# Reading the interface of a minibinder for a DUF35 protein

The starting design is a helical minibinder of 78 residues that lays its third and fourth helices against the strands and loops of its target, a DUF35 domain-containing protein from Natrialbaceae.

Target: MQPWFVDFAEGIDDGDPIYLACAECGSTALPPRTVCPECGTRTLEERSLAETATVTASTTIFSSIPEFADETPYTVVIAAFDEGVQLTGQLRGADEVDRGESVTVNVEERGDDEWLITFSPTD

Starting design: RSEREELAEEAMEFIRELAEQLGMEGEVEEEMRSRNASEEHMEFLRELLEQRDQIRHANRAQMMLVLHAAIAAWNAIQ

Folding the sequences together gives this model.
Amino acid sequence: MQPWFVDFAEGIDDGDPIYLACAECGSTALPPRTVCPECGTRTLEERSLAETATVTASTTIFSSIPEFADETPYTVVIAAFDEGVQLTGQLRGADEVDRGESVTVNVEERGDDEWLITFSPTD
Amino acid sequence: RSEREELAEEAMEFIRELAEQLGMEGEVEEEMRSRNASEEHMEFLRELLEQRDQIRHANRAQMMLVLHAAIAAWNAIQ
């Protein structure tokens, strides 16, 4: 069982996603950790992640493994938050986005405690 | 080996690791093609690899999204 992702995704859905950051060096810990991987301190603090991020990369899937062929084409986005967190999600509300564009993070429930991270253009 | 070839190999190993976690090794091996990334798709793969720990501990839906995107980017470098 990997409950951190469910908790994180539910936080996105509620508008208050929580991640850990090192109080000494600012390194982010997602998934959560008890010791900062950069400086070895145990002083990790909960922080709230912003709702918007900046696109750093994207790719469009035109064909897929046959099990999922009905979902193509779709675009997958990597976006960076000012806090130093990166997330990957599926694009919603547009067919494409450019690097540097602002996107808003959301989630979609895909089954029993299964969540998918999504991004949509920020208007 | 060039930096591009090393990145492609590392991405391939990550793809196979996710496929194993998802029980999809055979399907993924049939979908994969060989080598030599474009810069755009190389950047996408590099950024995904930075998220390895997140993705390895995500749930099935999120891992499937990443797996398909990684395969697509890897194949686009042919």
């Amino acid at each position: 069982m990997q409950p951190w992702f469910v908790d994180f995704a539910e936080g996105i859905d509620d508008g208050d996603p929580i991640y850990l950051a090192c109080a000494e060096c600012g390194s982010t810990a997602l998934p959560p950790r008890t010791v900062c991987p950069e400086c070895g301190t145990r002083t990790l603090e909960e922080r709230s992640l912003a709702e918007t991020a900046t696109v750093t990369a994207s790719t469009t899937i035109f064909s897929s493994i046959p099990e999922f062929a009905d979902e193509t084409p779709y675009t997958v986005v990597i976006a960076a938050f000012d806090e130093g967190v990166q997330l990957t999600g599926q694009l919603r509300g547009a067919d494409e986005v450019d690097r540097g564009e602002s996107v808003t993070v959301n989630v979609e429930e895909r089954g029993d405690d299964e969540w998918l991270i999504t991004f949509s253009p920020t208007d | 080996r060039s930096e591009r070839e090393e990145l492609a190999e590392e991405a391939m190993e990550f793809i196979r690791e996710l496929a194993e976690q998802l029980g999809m090794e055979g399907e993924v091996e049939e979908e994969m093609r060989s080598r030599n990334a474009s810069e755009e798709h190389m950047e996408f793969l590099r950024e995904l690899l930075e998220q390895r720990d997140q993705i390895r501990h995500a749930n099935r839906a999120q891992m499937m999204l990443v797996l398909h995107a990684a395969i697509a980017a890897w194949n686009a470098i042919q």

Binder Phe44, Leu48, Leu65 and Ala69 cover a patch around target Val76 and Ile78, while binder Gln51, Gln54 and Gln62 hydrogen-bond to the target's backbone. All structures and binding outcomes here are computed rather than measured.

Each variant is made from, and compared with, the best design so far, and its edits are kept only where stated. Edited residues belong to the binder, and the residues they touch belong to the target.

## 1. D53P and Q62R

Problem: Asp53 touches Pro31 and forms a salt bridge with target Arg33. Gln62 touches Phe5 and hydrogen-bonds to the backbones of Thr88 and Ile117. How would binding shift with D53P and Q62R?

Solution: It would likely weaken sharply, and no reliable complex emerges. Proline may disrupt helix 3, or arginine may not fit the glutamine's site.

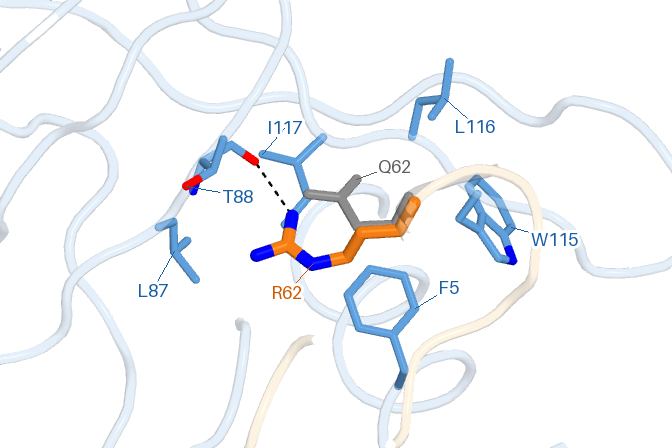
Q62R is shown near target Phe5, Thr88 and Ile117, with the old side chain gray, the new one orange and target residues blue. Only one of the repeated predictions is pictured each time, with dashes for its possible hydrogen bonds; the discussion ignores those that don't recur across predictions.

## 2. V66T and A69Y

Problem: In helix 4, Val66 rests on Thr88 and Ala69 on Val76. Is the V66T, A69Y variant a weaker or stronger partner?

Solution: Much weaker, the prediction suggests, with the binder's placement uncertain. Tyrosine may crowd a site suited to alanine, though the more polar threonine could also contribute.

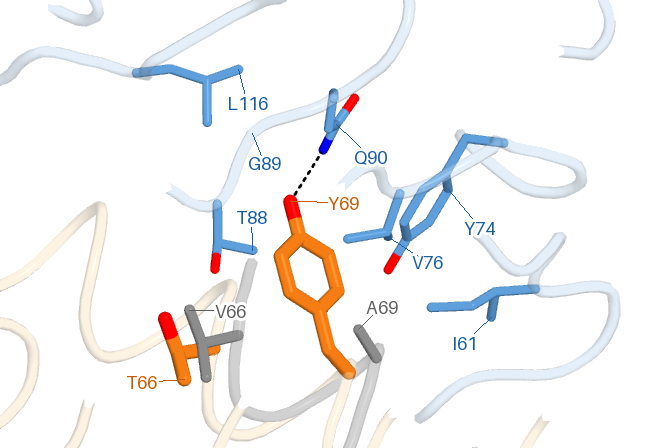
A69Y and V66T are shown with target Tyr74, Val76 and Thr88.

## 3. F44H and A58Y

Problem: Phe44 in helix 3 covers Ala57, Ser58, Thr59, Val76 and Ile78, while loop residue Ala58 touches Phe5. What would you expect from F44H and A58Y?

Solution: Expect weaker binding. No dependable pose is available to explain it, but the smaller, polar histidine may cover this largely nonpolar patch poorly.

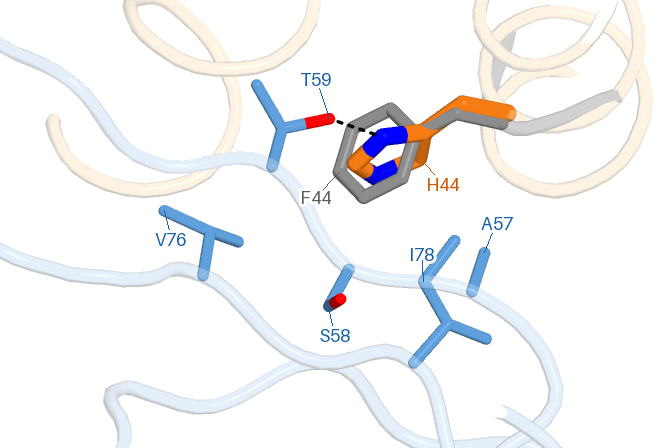
F44H is shown with target Thr59, Val76 and Ile78.

## 4. Q51Y and A69L

Problem: Gln51 in helix 3 hydrogen-bonds to both the backbone and side chain of Thr88, and Ala69 touches Val76. In which direction do Q51Y and A69L push binding?

Solution: Steeply downward in the prediction, which settles on no clear arrangement. Lost hydrogen bonds or added bulk at either position could be responsible.

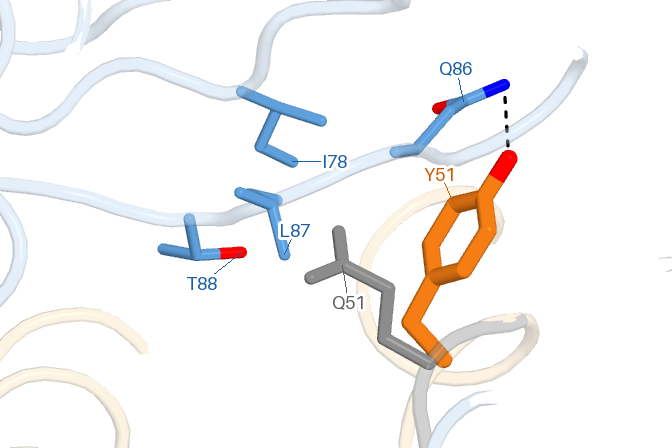
Q51Y is shown with target Gln86, Leu87 and Thr88.

## 5. H57M and A58L

Problem: His57, ending helix 3, lies against Trp4 and hydrogen-bonds to it through the binder's backbone. Ala58 touches Phe5. True or false: H57M with A58L weakens binding.

Solution: False; predicted binding barely shifts. Met57 keeps the Trp4 interactions and adds Pro31, while Leu58 still meets Phe5. A backbone bond needs no particular side chain, which may explain the tolerance.

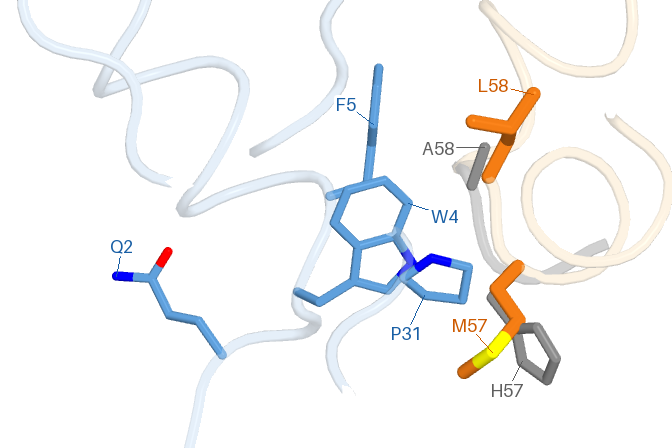
H57M and A58L are shown with target Trp4, Phe5 and Pro31.

## 6. H57N and L65Y

Problem: His57 touches Trp4, and Leu65 in helix 4 nestles among Val76, Gly89, Gln90 and Leu116. How would H57N and L65Y change the interaction?

Solution: They are predicted to weaken it. Asn57 retains Trp4. Tyr65 gains hydrogen bonds to Glu71 and Arg110 but leaves Val76 and Gly89, so the new bonds may not repay the loss of leucine's fit.

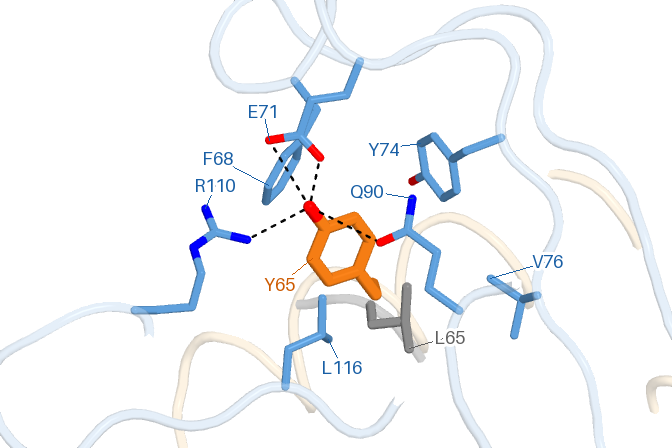
L65Y is shown with target Glu71, Val76 and Arg110.

## 7. Q51G and L65V

Problem: Gln51 bonds to Thr88, and Leu65 spans the surface from Val76 to Leu116. How would binding shift with Q51G and L65V?

Solution: It is expected to weaken. Gly51 only grazes Gln86, and Val65 keeps just Leu116. Both edits remove contacts, and glycine may also loosen the helix.

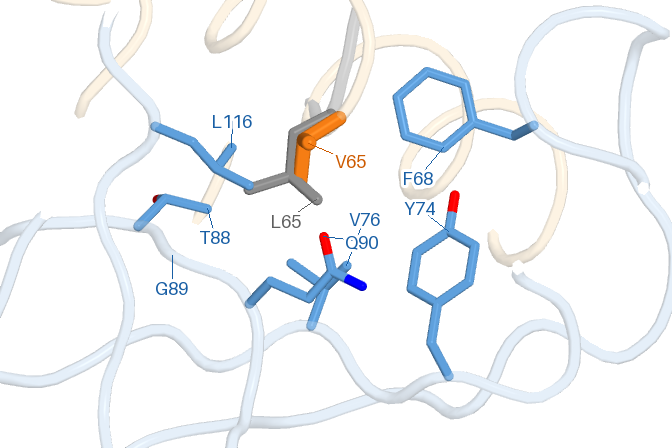
L65V is shown with target Val76, Gln90 and Leu116.

## 8. E31T and D53Q

Problem: Loop residue Glu31 brushes Ser63, while Asp53 meets Pro31 and pairs with target Arg33. Is the E31T, D53Q variant a weaker or stronger partner?

Solution: Neither, as modelled. Thr31 brushes Ile65, and Gln53 keeps Pro31 without the salt bridge. That bridge seems dispensable, so its loss alone is unlikely to explain variant 1.

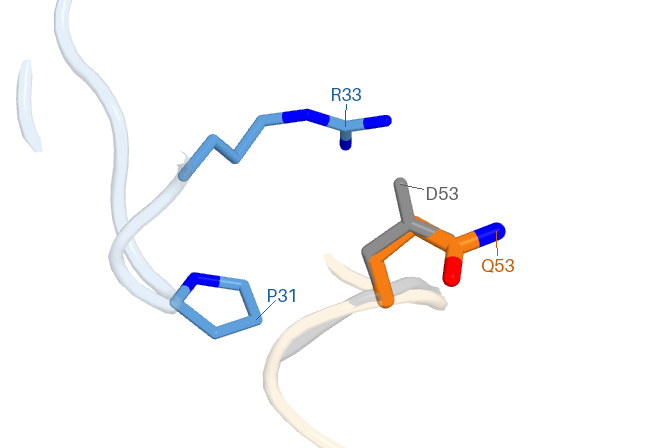
D53Q is shown with target Pro31 and Arg33.

## 9. Q54F and L65Y

Problem: Gln54 in helix 3 touches Trp4 and Leu30 and bonds to the Gln86 backbone. Leu65 sits against Val76 and Gly89. What would you expect from Q54F and L65Y?

Solution: Expect weaker binding. Phe54 trades its hydrogen bond for wider nonpolar contact, including Phe5, Phe8 and Ile117. Tyr65 again leaves Val76 and Gly89, making it a plausible cause, although no variant isolates it.

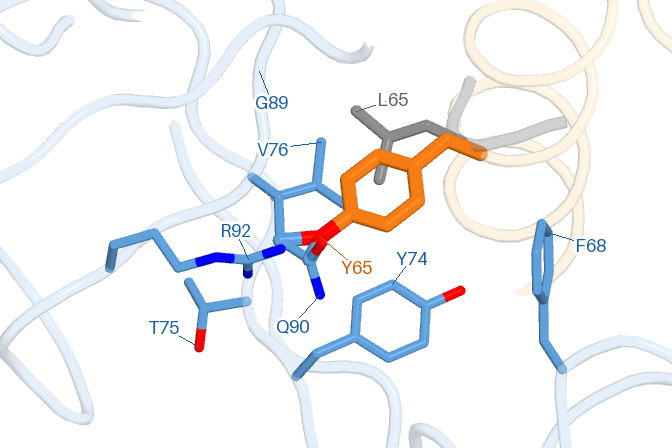
L65Y is shown with target Tyr74, Val76 and Gln90.

## 10. M32P and M64K

Problem: Loop residue Met32 has no lasting target contact, and Met64 in helix 4 leans on Phe68. In which direction do M32P and M64K push binding?

Solution: Strongly upward in the prediction, and both edits are kept. Lys64 forms a salt bridge with Glu67. Pro32 also lacks a steady contact but may stiffen its loop, so either edit could supply the gain.

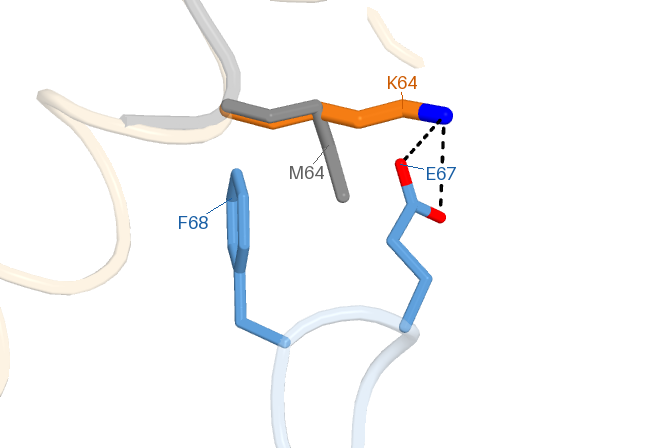
M64K is shown with target Glu67 and Phe68.

## 11. Q54R and A61R

Problem: Gln54 touches Trp4 and bonds to the Gln86 backbone. Ala61 in helix 4 touches Arg110, and its backbone now bonds to Glu114. True or false: Q54R with A61R weakens binding.

Solution: True, as computed. Arg54 keeps its bond and adds one to the Leu30 backbone. Arg61, however, brings positive charge close to Arg92 and Arg110, and repulsion may outweigh the added contacts.

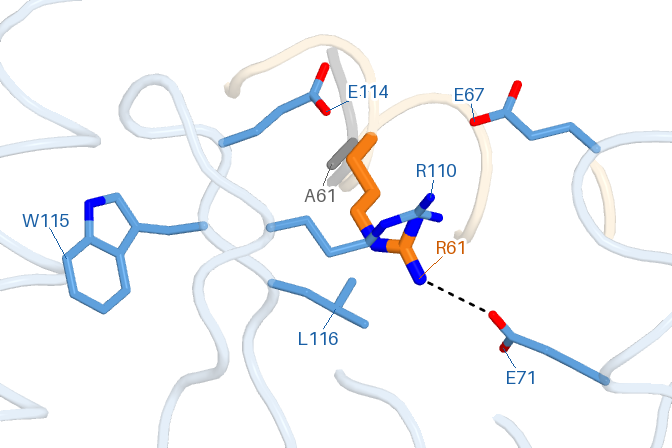
A61R is shown with target Arg110, Glu114 and Leu116.

## 12. E27R and A61L

Problem: Glu27 in helix 2 now makes no consistent contact, while Ala61 meets Arg110 and Glu114. How would E27R and A61L change the interaction?

Solution: Little change is predicted. Arg27 skims Ile65 and Pro66, and Leu61 adds contacts with Phe68 and Leu116. Position 61 apparently accepts some bulk, which fits charge being the trouble in variant 11.

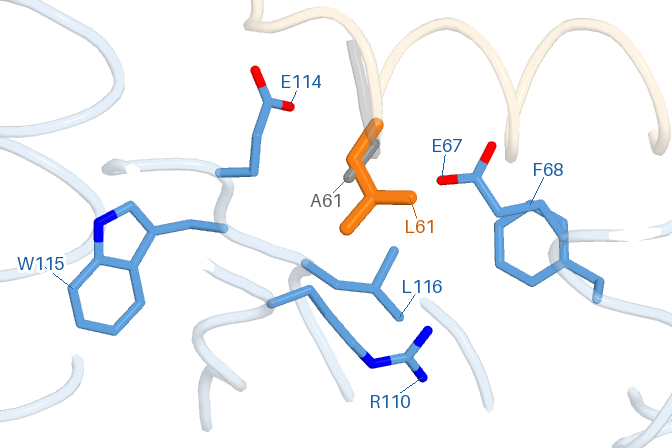
A61L is shown with target Phe68, Arg110 and Leu116.

## 13. E47R and H57Q

Problem: Glu47 in helix 3 hydrogen-bonds to Thr56 and touches Ile78, and His57 lies against Trp4. How would binding shift with E47R and H57Q?

Solution: It is predicted to strengthen, and both edits are kept. Arg47 still touches both partners but loses its bond and approaches the like-charged Arg99, which hardly explains a gain. Gln57 adds Pro31. New hydrogen bonds elsewhere may help: binder Glu50, Gln51 and Arg60 gain them to target Gln86, Thr88 and Glu114, respectively.

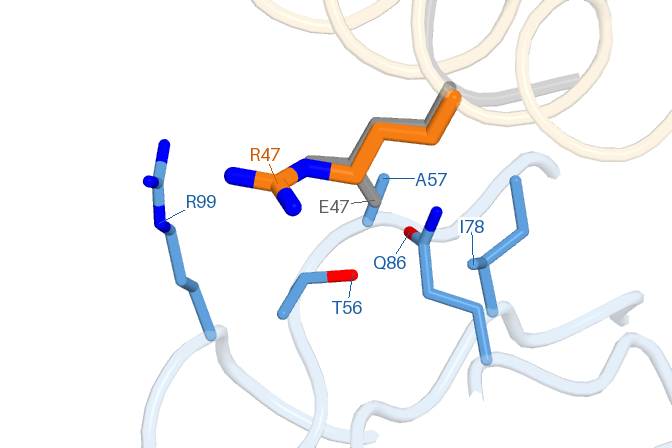
E47R is shown with target Thr56, Ile78 and Arg99.

## 14. N59I and A69Y

Problem: Loop residue Asn59 touches Phe5 and Glu114 and bonds to the Asp113 backbone. Ala69 touches Val76. Is the N59I, A69Y variant a weaker or stronger partner?

Solution: Far weaker, as modelled. Ile59 adds Pro3 but loses the bond, Tyr69 spreads onto Tyr74 and Thr88, and two binder backbone bonds to Glu114 vanish. Variants 2 and 4 also enlarge residue 69, suggesting crowding, though each has a second edit.

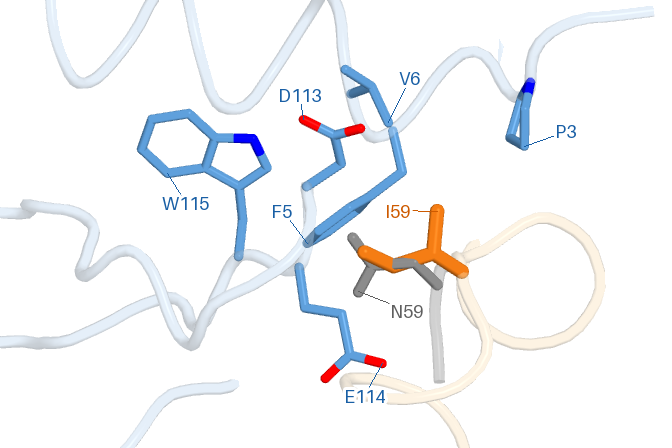
N59I is shown with target Phe5, Asp113 and Glu114.

## 15. E40T and F44Y

Problem: In helix 3, Glu40 grazes Ser58 and Phe44 covers the patch around Val76. What would you expect from E40T and F44Y?

Solution: Expect roughly unchanged binding. Thr40 has no regular partner, while Tyr44 preserves most of the ring's packing and bonds to the Val76 backbone. Either six-membered ring seems to serve.

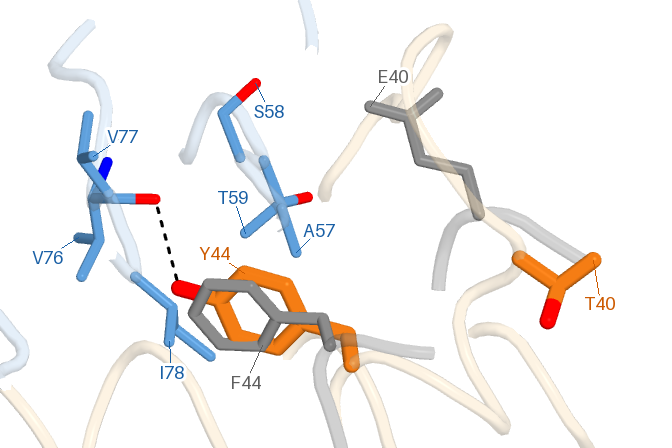
F44Y and E40T are shown with target Ser58, Val76 and Ile78.

## 16. M12L and H41N

Problem: Met12 in helix 1 has no stable target contact, and His41 in helix 3 just reaches Thr59. In which direction do M12L and H41N push binding?

Solution: Upward, by prediction, and both edits are kept. Asn41 and binder Ser34 hydrogen-bond to Thr59, and binder Arg33 pairs backbones with Phe62. Asparagine may help the neighbouring loop settle, although these loop bonds also appear without benefit in variants 12 and 15. Any help from Leu12 is presumably indirect.

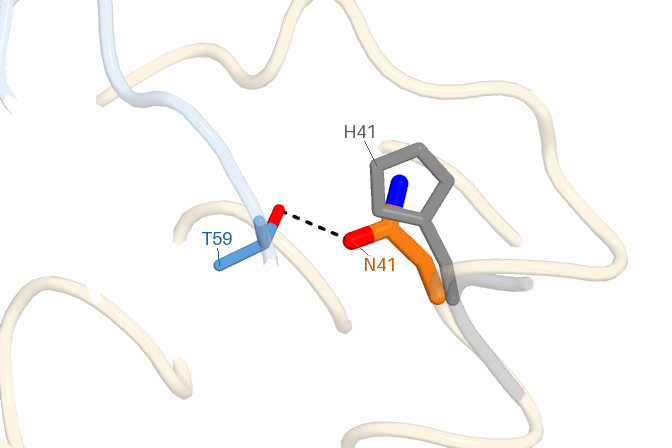
H41N is shown with target Thr59.

## 17. Q54L and Q62I

Problem: Gln54 bonds to the backbone of Gln86, and Gln62 to those of Thr88 and Ile117. True or false: Q54L with Q62I weakens binding.

Solution: False; computed binding hardly moves. Leu54 touches Leu30, and Ile62 meets Phe5, Leu116 and Ile117. Nonpolar packing may compensate for the missing hydrogen bonds.

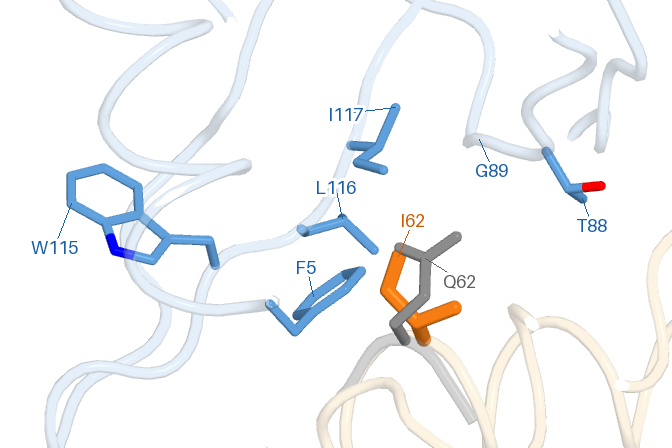
Q62I is shown with target Phe5, Leu116 and Ile117.

## 18. E50A and A58S

Problem: Glu50 in helix 3 hydrogen-bonds to Gln86, and Ala58 touches Phe5. How would E50A and A58S change the interaction?

Solution: They are expected to leave it about the same. Ser58 retains Phe5, and Ala50 scarcely reaches Gln86, suggesting that the lost bond contributes little.

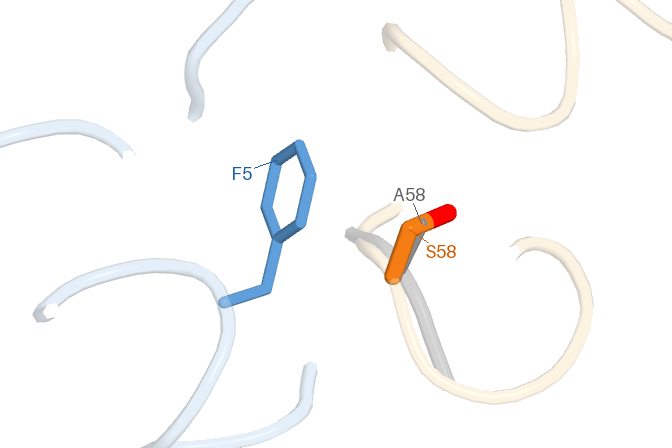
A58S is shown with target Phe5.

## 19. R47N and A61V

Problem: Arg47 rests on Thr56 and Ile78 near Arg99, while Ala61 meets Arg110 and Glu114. How would binding shift with R47N and A61V?

Solution: No real shift is predicted. Asn47 removes the like-charge pairing and bonds to Thr56 and Gln86, and Val61 adds Trp115. Binder Leu48 loses Thr88, but the contacts do not clearly explain the lack of gain.

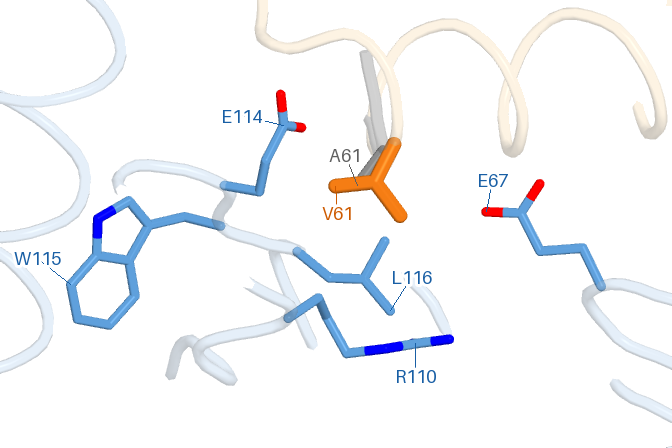
A61V is shown with target Arg110, Glu114 and Trp115.

## What the target wants

The best design overall is variant 16, which carries M12L, M32P, H41N, E47R, H57Q and M64K. It is predicted to bind far better than the start, with a confidently modelled interface.

Final design: RSEREELAEEALEFIRELAEQLGMEGEVEEEPRSRNASEENMEFLRRLLEQRDQIRQANRAQMKLVLHAAIAAWNAIQ

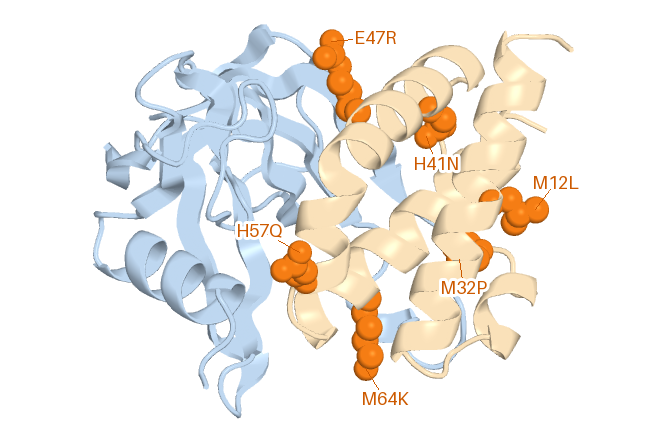
The final complex is shown with the target pale blue, the binder pale orange and side chains that differ from the start as orange spheres.

The predictions favor a closely fitted nonpolar core over target Val76, Ile78 and Thr88. The binder supplies phenylalanine or tyrosine at 44, leucine at 65 and a small alanine at 69, supported by Leu48 and Val66. Around that core, they favor binder Gln51 bonding to target Thr88, Asn41 to Thr59, and Lys64 pairing with Glu67. Binder Pro32, Leu12, Arg47 and Gln57 also accompany gains, but paired edits leave individual credit uncertain.

Binder positions 47, 50, 57, 58 and 61 tolerate some variety, and 54 and 62 accept either their glutamines or a leucine and isoleucine pair. The predictions argue against bulk at 69, tyrosine or valine at 65, histidine at 44, tyrosine or glycine at 51, proline at 53, and arginine at 61 or 62. They favor preserving the fit of the core over simply adding contacts.